# A nanobody against a DUF4313 protein

The target is a DUF4313 domain-containing protein from Candidatus Borkfalkia, or possibly one domain of it.

Target sequence: MISVRFFLKEGYPVSCELKDGENVFFGGVTAQGEFFCEKGVPYPEMMLRALVNKCMDGRIPVLFARDEWGVDLARFGFEREGGKYACPRERLRLPHDCEKAP

Starting nanobody, numbered sequentially along the chain: QVQLVETGGGLVQAGGSLRLSCAASGSTSDIFTMGWFRQAPGKEREFVATILWRKGSTYYADSVKGRFTISRDNGKNMVYLQMHSLKPEDTAIYYCAARIFLPDGSPESGLYWGQGTQVTVSS

This is the structural model for those sequences.
């Protein structure tokens, strides 16, 4: 059973937990806009989508992410420089994952 | 490690201008962004502006757009905040911030802060 839930954590305006069976993984966004996930998250795009969704309606003006998520961050509105990504909040988007639309 | 030193703060009348400077030293080769935050008494620290170090792309808080300009000089490891049309609500301690690339992620992601410089805008 794979699930994501949000919770309150000091230092993280947005934080969530991905549960995969008995294993639990943390992800969040710091007050300074840095996306973070624990090493080895099994479904990183699921966590990323949850965090991006929260930030789209949040107050953090510029978001940053490392090249550690294993997904194409440009699809979420980020621009790449020097192994990291930046995105002003107004450019954040959730890409359509139409697995079988056609 | 990166050390940051802000200069250029002071007292200025409303409508006036001020230019802040921030010098970066230490392990500066991996700087990803430089930027400015500010904190007024009794308020949370808030974002002001950031610049991508290599591309030069700039991002601003809505409250300062059109009035503040961030710029950098890579050769001198300097970032600047040119402030125009200052208002009393711009009164705060202004902090320079640097983000560096870290190979292994942490919650802090290699974020470094200066000690701050006071800007006071009188009416």
């Amino acid at each position: 059973m794979i699930s994501v839930r949000f919770f309150l954590k000091e230092g993280y305006p947005v934080s969530c937990e991905l549960k995969d069976g008995e294993n639990v993984f943390f992800g969040g966004v710091t007050a300074q806009g840095e996306f973070f996930c624990e090493k080895g998250v099994p479904y990183p795009e699921m966590m990323l989508r949850a965090l991006v969704n929260k930030c789209m309606d949040g107050r953090i003006p510029v978001l940053f992410a490392r090249d550690e998520w294993g997904v194409d961050l440009a699809r979420f509105g980020f621009e790449r420089e020097g192994g990291k990504y930046a995105c002003p909040r107004e450019r954040l988007r959730l890409p359509h994952d139409c697995e079988k639309a056609p | 490690q990166v050390q940051l030193v802000e200069t250029g703060g002071g007292l200025v009348q409303a409508g006036g201008s001020l230019r802040l400077s921030c010098a970066a030293s230490g392990s500066t080769s991996d700087i990803f962004t430089m930027g400015w935050f500010r904190q007024a008494p009794g308020k949370e620290r808030e974002f002001v502006a950031t610049i991508l170090w290599r591309k030069g792309s700039t991002y601003y808080a809505d409250s300062v757009k059109g009035r503040f300009t961030i710029s950098r000089d890579n050769g001198k490891n300097m970032v600047y905040l040119q402030m125009h049309s200052l208002k009393p609500e711009d009164t705060a301690i202004y902090y320079c911030a640097a983000r560096i690339f870290l190979p292994d992620g942490s919650p802090e992601s290699g974020l470094y802060w200066g000690q701050g410089t006071q800007v006071t805008v009188s009416s």

All structures and outcomes here are computed predictions, and none has been checked by experiment.

## The binder's CDR loops

The first design puts arginine in place of Lys55 in the binder's CDR2, and it ranks lower than the starting sequence. The mutation keeps the positive charge, but neither molecule settles on the target in a reliable orientation, so there are no contacts to compare.

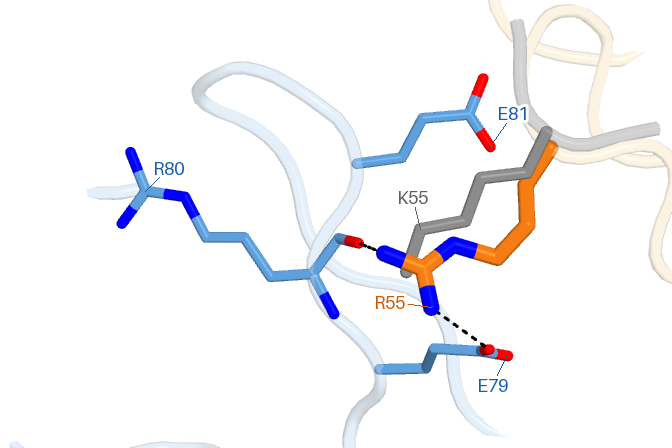
Arginine in place of Lys55 near the target's Glu79, Arg80 and Glu81, with the old side chain gray, the new one orange and target residues blue. The close-ups each come from a single predicted structure, whose polar contacts are dashed; the description keeps to bonds found in a majority of the models.

With tyrosine in place of Phe32 in CDR1, predicted binding is weaker. The ring gains a hydroxyl group, while the binder's placement remains uncertain.

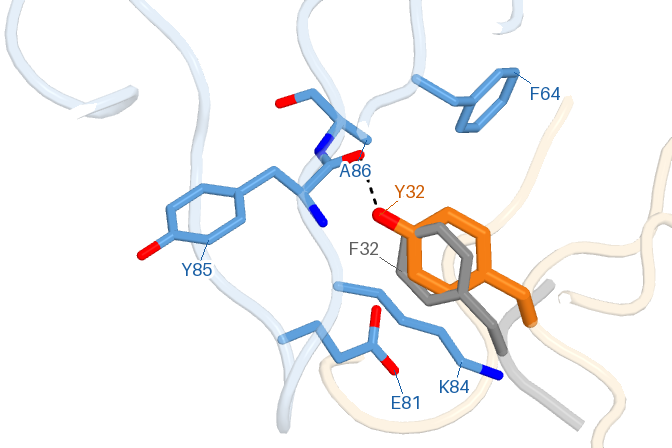
Tyrosine in place of Phe32, with the target's Phe64, Glu81, Lys84, Tyr85 and Ala86.

Tyrosine in place of Ile100 in CDR3 is predicted to be damaging. A large aromatic ring replaces a branched aliphatic group, again with no dependable interface to explain the result.

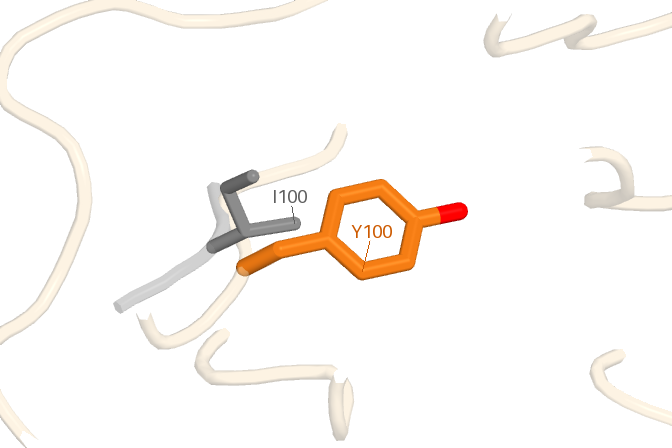
Tyrosine in place of Ile100, with no target residue near enough to draw.

Glycine in place of Lys55 ranks lower. Removing this side chain defines the complex no better than enlarging it does, and the starting sequence remains the working design.

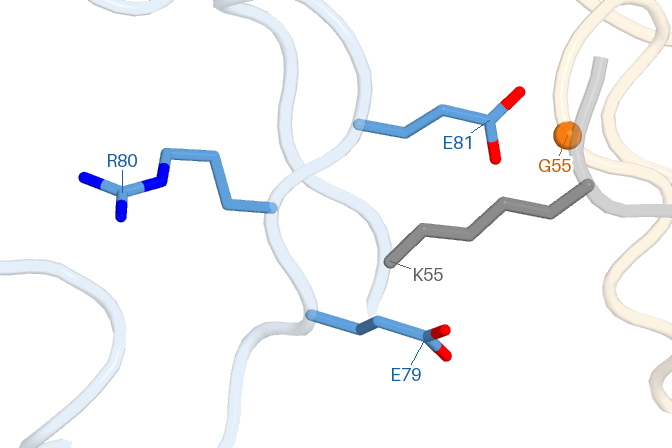
Glycine in place of Lys55, with the target's Glu79, Arg80 and Glu81.

The next design combines arginine in place of Trp53 in CDR2 with lysine in place of Pro107 in CDR3. It ranks far higher and becomes the working design. The binder now has a well-defined position, although Arg53 only grazes the target's Glu81 and Lys107 makes no consistent contact. Added positive charge may suit a surface rich in glutamate, or losing the tryptophan or proline may let a loop reshape. Neither mutation can be credited alone.

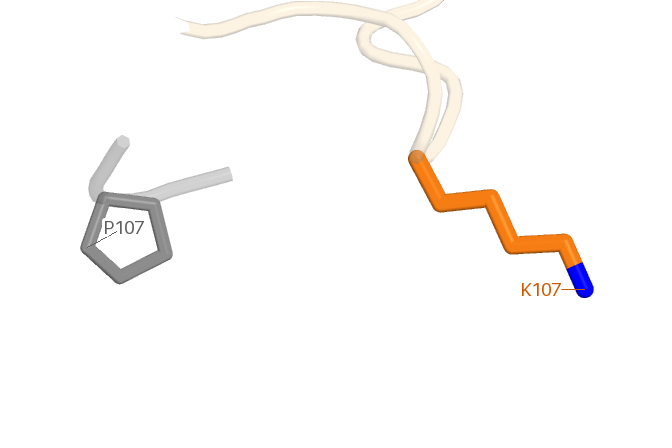
Lysine in place of Pro107, with no target residue within drawing range.

## CDR2 and CDR3 opposite the target's Glu81 and Arg66

Isoleucine in place of Arg54 in CDR2 is predicted to be tolerated, with about the same rank, and is not adopted. Both residues lie against the target's Glu81 and hydrogen-bond to it through their main chain. That bond needs no particular side chain, which probably explains why the charge is dispensable.

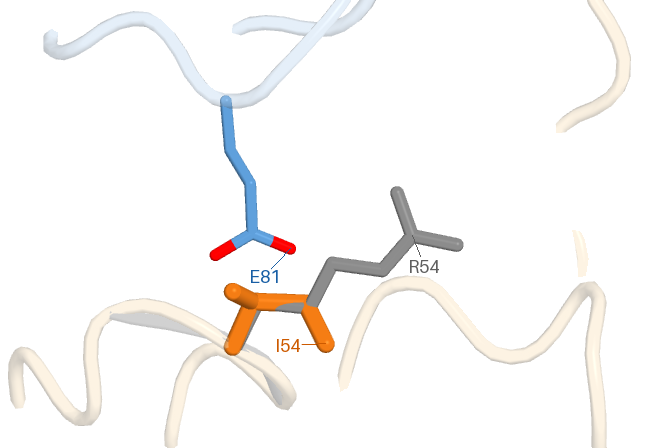
Isoleucine in place of Arg54, beside the target's Glu81.

Lysine in place of Phe101 together with threonine in place of Leu102, both in CDR3, makes predicted binding much weaker. In the working design, Phe101 rests on the target's Glu34, Phe64, Ala65, Arg66 and Lys84, and the backbone of Leu102 hydrogen-bonds to that same Arg66. The variant has no reliable placement. Putting lysine near basic residues, where a flat nonpolar ring used to sit, is a plausible cause, but the threonine may share responsibility.

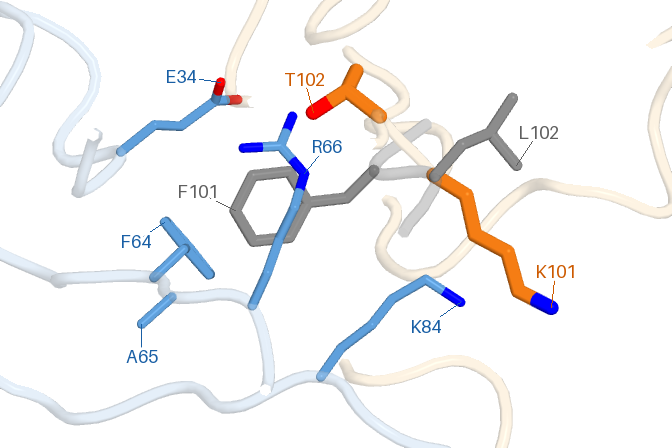
Lysine in place of Phe101 and threonine in place of Leu102, with the target's Glu34, Phe64, Ala65, Arg66 and Lys84.

Arginine in place of Gly105 in CDR3 is predicted to be advantageous and is carried forward. Glycine only brushes the target's Arg66, whereas arginine lies along the target's Glu34, Phe36 and Arg66 and forms salt bridges with Glu34 and Glu68. Elsewhere in the binder, Phe32 gains contact with the target's Ala86, and Arg99 gives up its own salt bridge to the target's Glu34. The new packing and charge pairing appear to outweigh that loss and the like charge of Arg66.

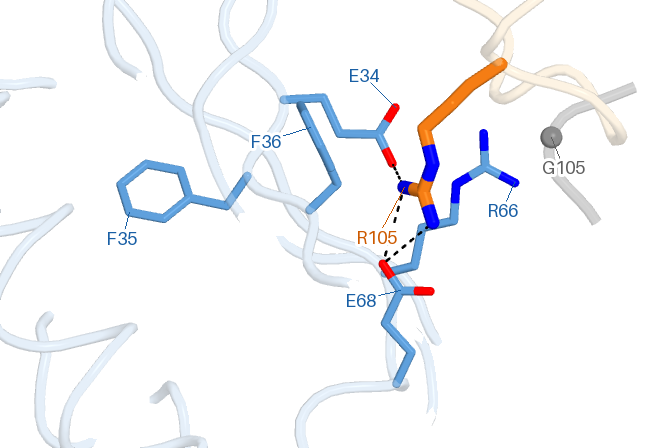
Arginine in place of Gly105, among the target's Glu34, Phe36, Arg66 and Glu68.

Tried in this new working design, isoleucine in place of Arg54 leaves the rank essentially unchanged. The packing and main-chain bond to the target's Glu81 again persist, and Arg54 is retained.

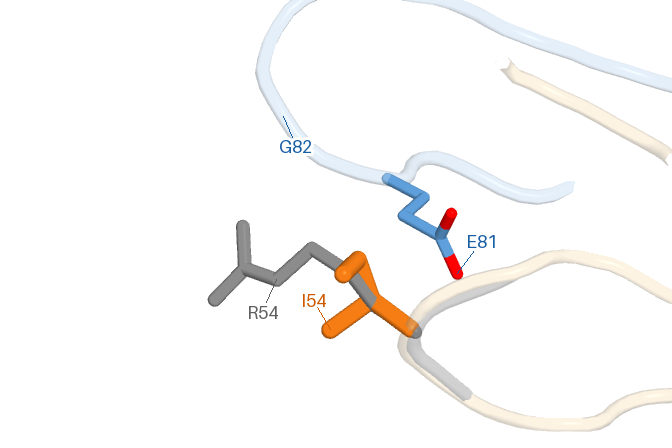
Isoleucine in place of Arg54, with the target's Glu81 and Gly82.

## Across the target's strands

Isoleucine in place of Phe32 is predicted to be severely damaging. The binder's phenylalanine covers the target's Phe64, Glu81, Lys84, Tyr85 and Ala86, and without it the complex is no longer well defined. Hydrophobicity alone seems insufficient here. Since tyrosine also ranks lower, albeit in the starting sequence, the site may prefer a flat ring with no polar tip.

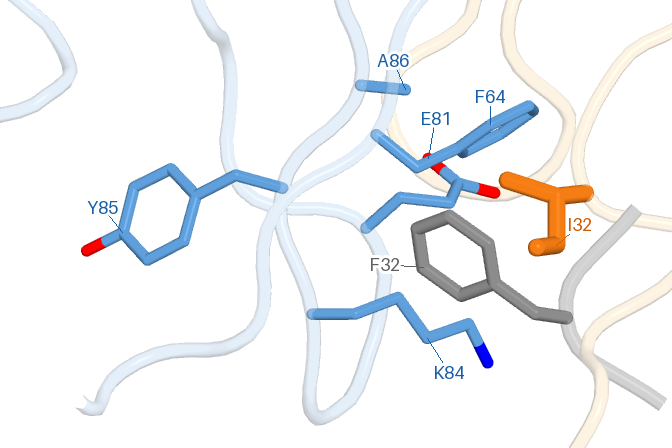
Isoleucine in place of Phe32, with the target's Phe64, Glu81, Lys84, Tyr85 and Ala86.

A design with tryptophan in place of Arg105 ranks far lower. Tryptophan still touches the target's Phe36 and makes a backbone hydrogen bond to its Tyr12, but cannot form the salt bridges to Glu34 and Glu68. The binder's Arg99 pairs with the target's Glu34 again, while binder residues Phe32 and Leu52 lose the target's Ala86 and Glu79, respectively. Bulk apparently cannot substitute for arginine's charge and reach.

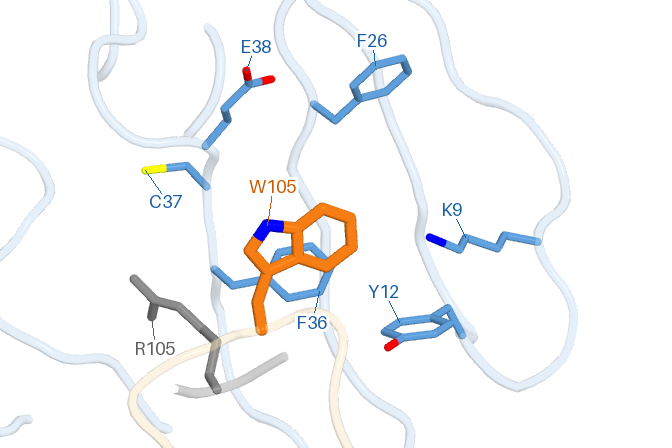
Tryptophan in place of Arg105, with target residues including Tyr12, Phe26 and Phe36.

Predicted binding is much weaker with isoleucine in place of Leu52 in CDR2. Leucine fits against the target's Glu79 and Glu81, while its isomer only skims these and Ala86. The binder also loses the main-chain bond from Arg54 to Glu81 and the packing of Tyr59 on Ala86 and Leu111 on Gln32, the second residue of each pair being the target's. New contact between the binder's Pro103 and the target's Lys84 does not compensate. Branching closer to the backbone may shift how the whole binder sits.

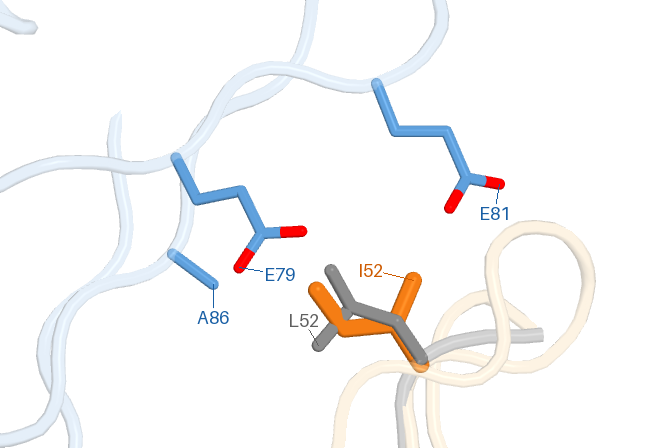
Isoleucine in place of Leu52, with the target's Glu79, Glu81 and Ala86.

Glutamine in place of Ser109 in CDR3 is predicted to be tolerated, bringing no clear change, and is not kept. Serine touches the target's Gln32, whereas glutamine finds no lasting partner, and the binder's Phe101 slips off the target's Ala65. These contacts seem to matter little in this working design.

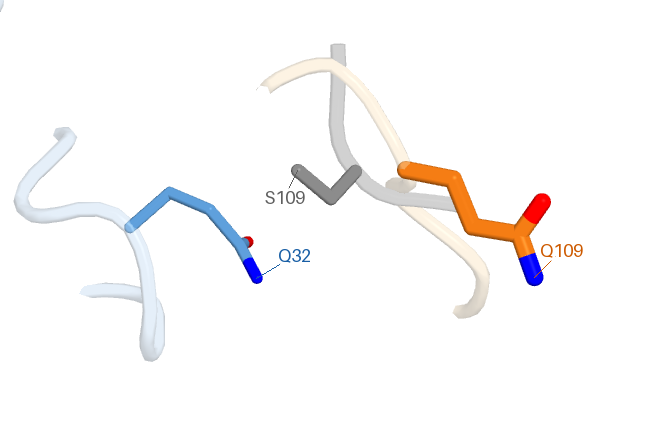
Glutamine in place of Ser109, near the target's Gln32.

Lysine in place of both Arg53 and Arg105 ranks far lower. Position 53 only grazes the target's Glu81 with either residue, but Lys105 holds none of arginine's contacts, including the salt bridges to the target's Glu34 and Glu68. Arginine's broad, flat guanidinium group may span these acids better than a single amine can, although an effect at position 53 cannot be excluded.

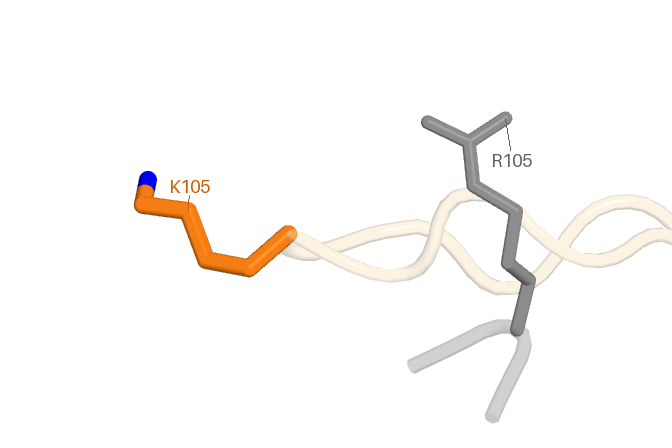
Lysine in place of Arg105, with no target residue close enough to show.

Arginine in place of Lys55 combined with tryptophan in place of Phe101 is predicted to be strongly damaging. Arg55 preserves the salt bridge to the target's Glu79 and the main-chain bond to Glu81, but loses lysine's hydrogen bond to the Arg80 backbone. Trp101 touches the same target residues as phenylalanine. Meanwhile, the binder's Phe32 leaves the target's Tyr85 and Ala86, and the binder's Leu52 leaves the target's Glu79. Either larger side chain might be displacing its neighbors.

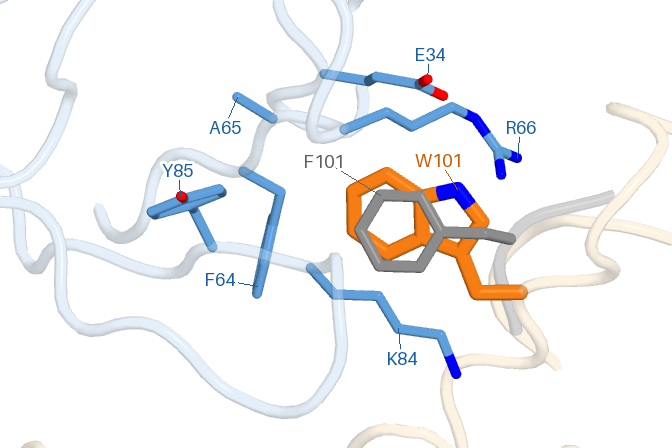
Tryptophan in place of Phe101, with the target's Glu34, Phe64, Ala65, Arg66, Lys84 and Tyr85.

Serine in place of Tyr59 in CDR2 makes predicted binding far weaker. Tyrosine lies on the target's Val62, Ala86 and Pro88 and hydrogen-bonds to its Glu79, while the serine variant cannot be placed with confidence. Serine keeps a hydroxyl group, but probably lacks both the surface to cover this nonpolar patch and the length to reach the acid.

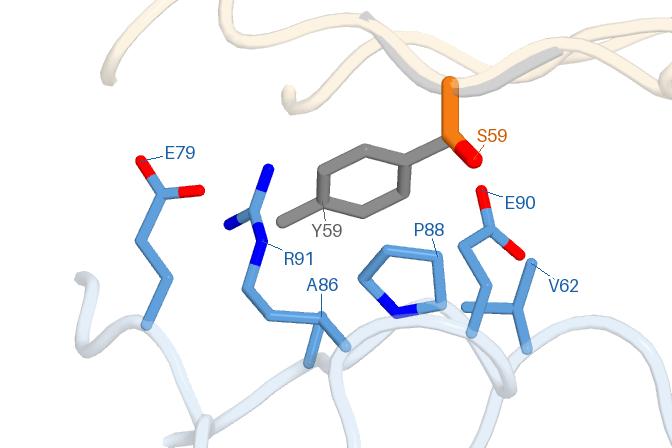
Serine in place of Tyr59, with target residues including Val62, Glu79, Ala86 and Pro88.

Tryptophan in place of Arg99 with glutamine in place of Phe101 ranks far lower. The binder's Arg99 lies against the target's Gln32 and Phe64 and hydrogen-bonds to the Gln32 backbone, while Phe101 covers the adjoining patch. With both replaced, no dependable complex emerges. Every design that alters Phe101 fares badly, but each carries a second mutation, so the ring's importance remains an inference.

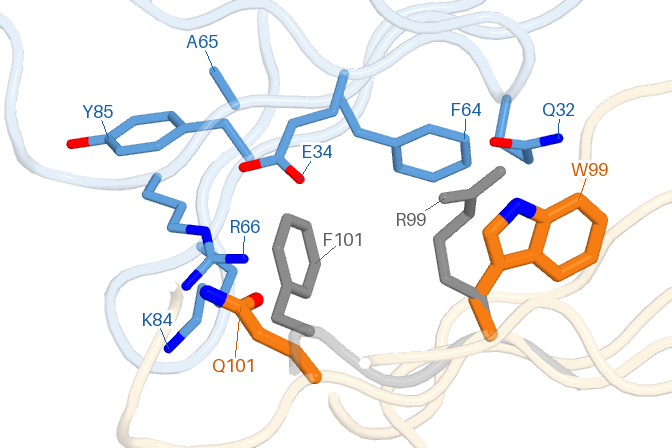
Tryptophan in place of Arg99 and glutamine in place of Phe101, with target residues including Gln32, Glu34, Phe64 and Arg66.

## CDR3 beside the target's Thr30, Gln32 and Glu34

With valine in place of Gly110, predicted binding is stronger, and this becomes the working design. Neither residue makes steady contact with the target, so the effect appears indirect. The binder's Arg99 gains a hydrogen bond to the target's Gln32, and the binder's Glu108 now packs against and hydrogen-bonds to the target's Thr30. In exchange, the binder's Lys55 stops packing on the target's Glu81, and Phe101 leaves the target's Phe64 and Ala65. Valine restricts the backbone more than glycine and may hold CDR3 in a shape suited to the new bonds.

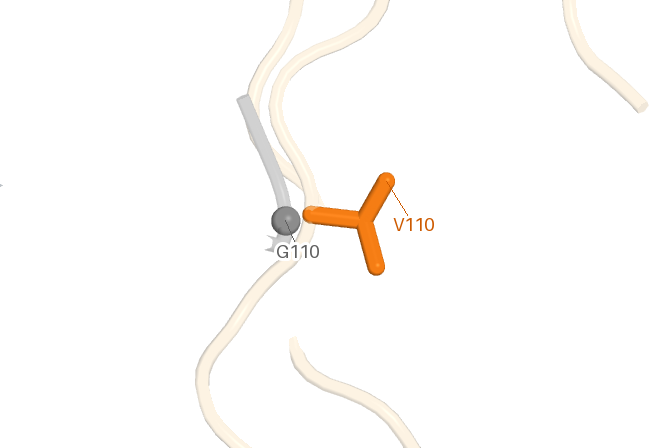
Valine in place of Gly110, with no target residue near enough to draw.

Glycine in place of Ser109 ranks lower and is set aside. In this working design, serine hydrogen-bonds to the target's Glu34 through both side chain and backbone, whereas glycine only brushes the target's Gln32. The binder's Phe101 regains the target's Phe64, but Arg99 loses its bond to the target's Gln32, and Glu108 loses its bond to the target's Thr30 and its packing on Gln32. Since glutamine is tolerated in the preceding working design, serine may matter mainly once Val110 is present, or glycine may simply loosen the loop.

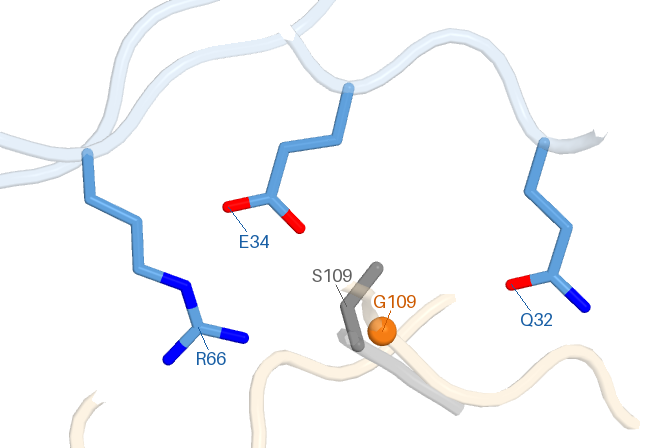
Glycine in place of Ser109, with the target's Gln32, Glu34 and Arg66.

## What the target wants from a binder

The best design overall carries arginine in place of Trp53, arginine in place of Gly105, lysine in place of Pro107 and valine in place of Gly110. It ranks far higher than the start, and its interface is predicted with confidence.

Its sequence is: QVQLVETGGGLVQAGGSLRLSCAASGSTSDIFTMGWFRQAPGKEREFVATILRRKGSTYYADSVKGRFTISRDNGKNMVYLQMHSLKPEDTAIYYCAARIFLPDRSKESVLYWGQGTQVTVSS

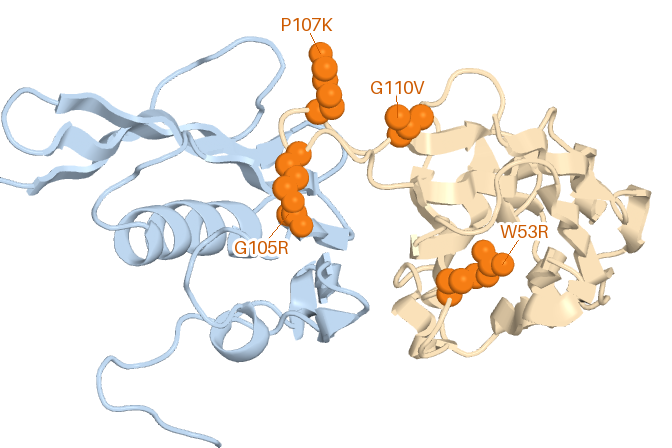
The final complex, with the target pale blue, the binder pale orange and the side chains that differ from the start as orange spheres.

The predictions favor closely fitted side chains on the target's strands. These are the binder's Phe32 over the target's Phe64 and Lys84 to Ala86, Leu52 against the target's Glu79 and Glu81, and Tyr59 reaching from the target's Val62 and Pro88 to its Glu79. Phenylalanine is probably preferred at binder position 101 as well.

Among polar binder residues, the predictions favor lysine at 55 and arginine at 105, which in the best design pairs with the target's Glu68. The binder's Arg99, Glu108 and Ser109 supply hydrogen bonds to the target's Thr30, Gln32 and Glu34. Val110 and the Arg53 and Lys107 pair appear to help with little direct contact, while position 54 accepts either arginine or isoleucine.

The predictions argue against removing the aromatic rings at binder positions 32 and 59, putting tryptophan at 105, or using glycine at 109 or 110. They also discourage assuming that similar residues are interchangeable, since even isoleucine in place of Leu52 is predicted to weaken binding greatly.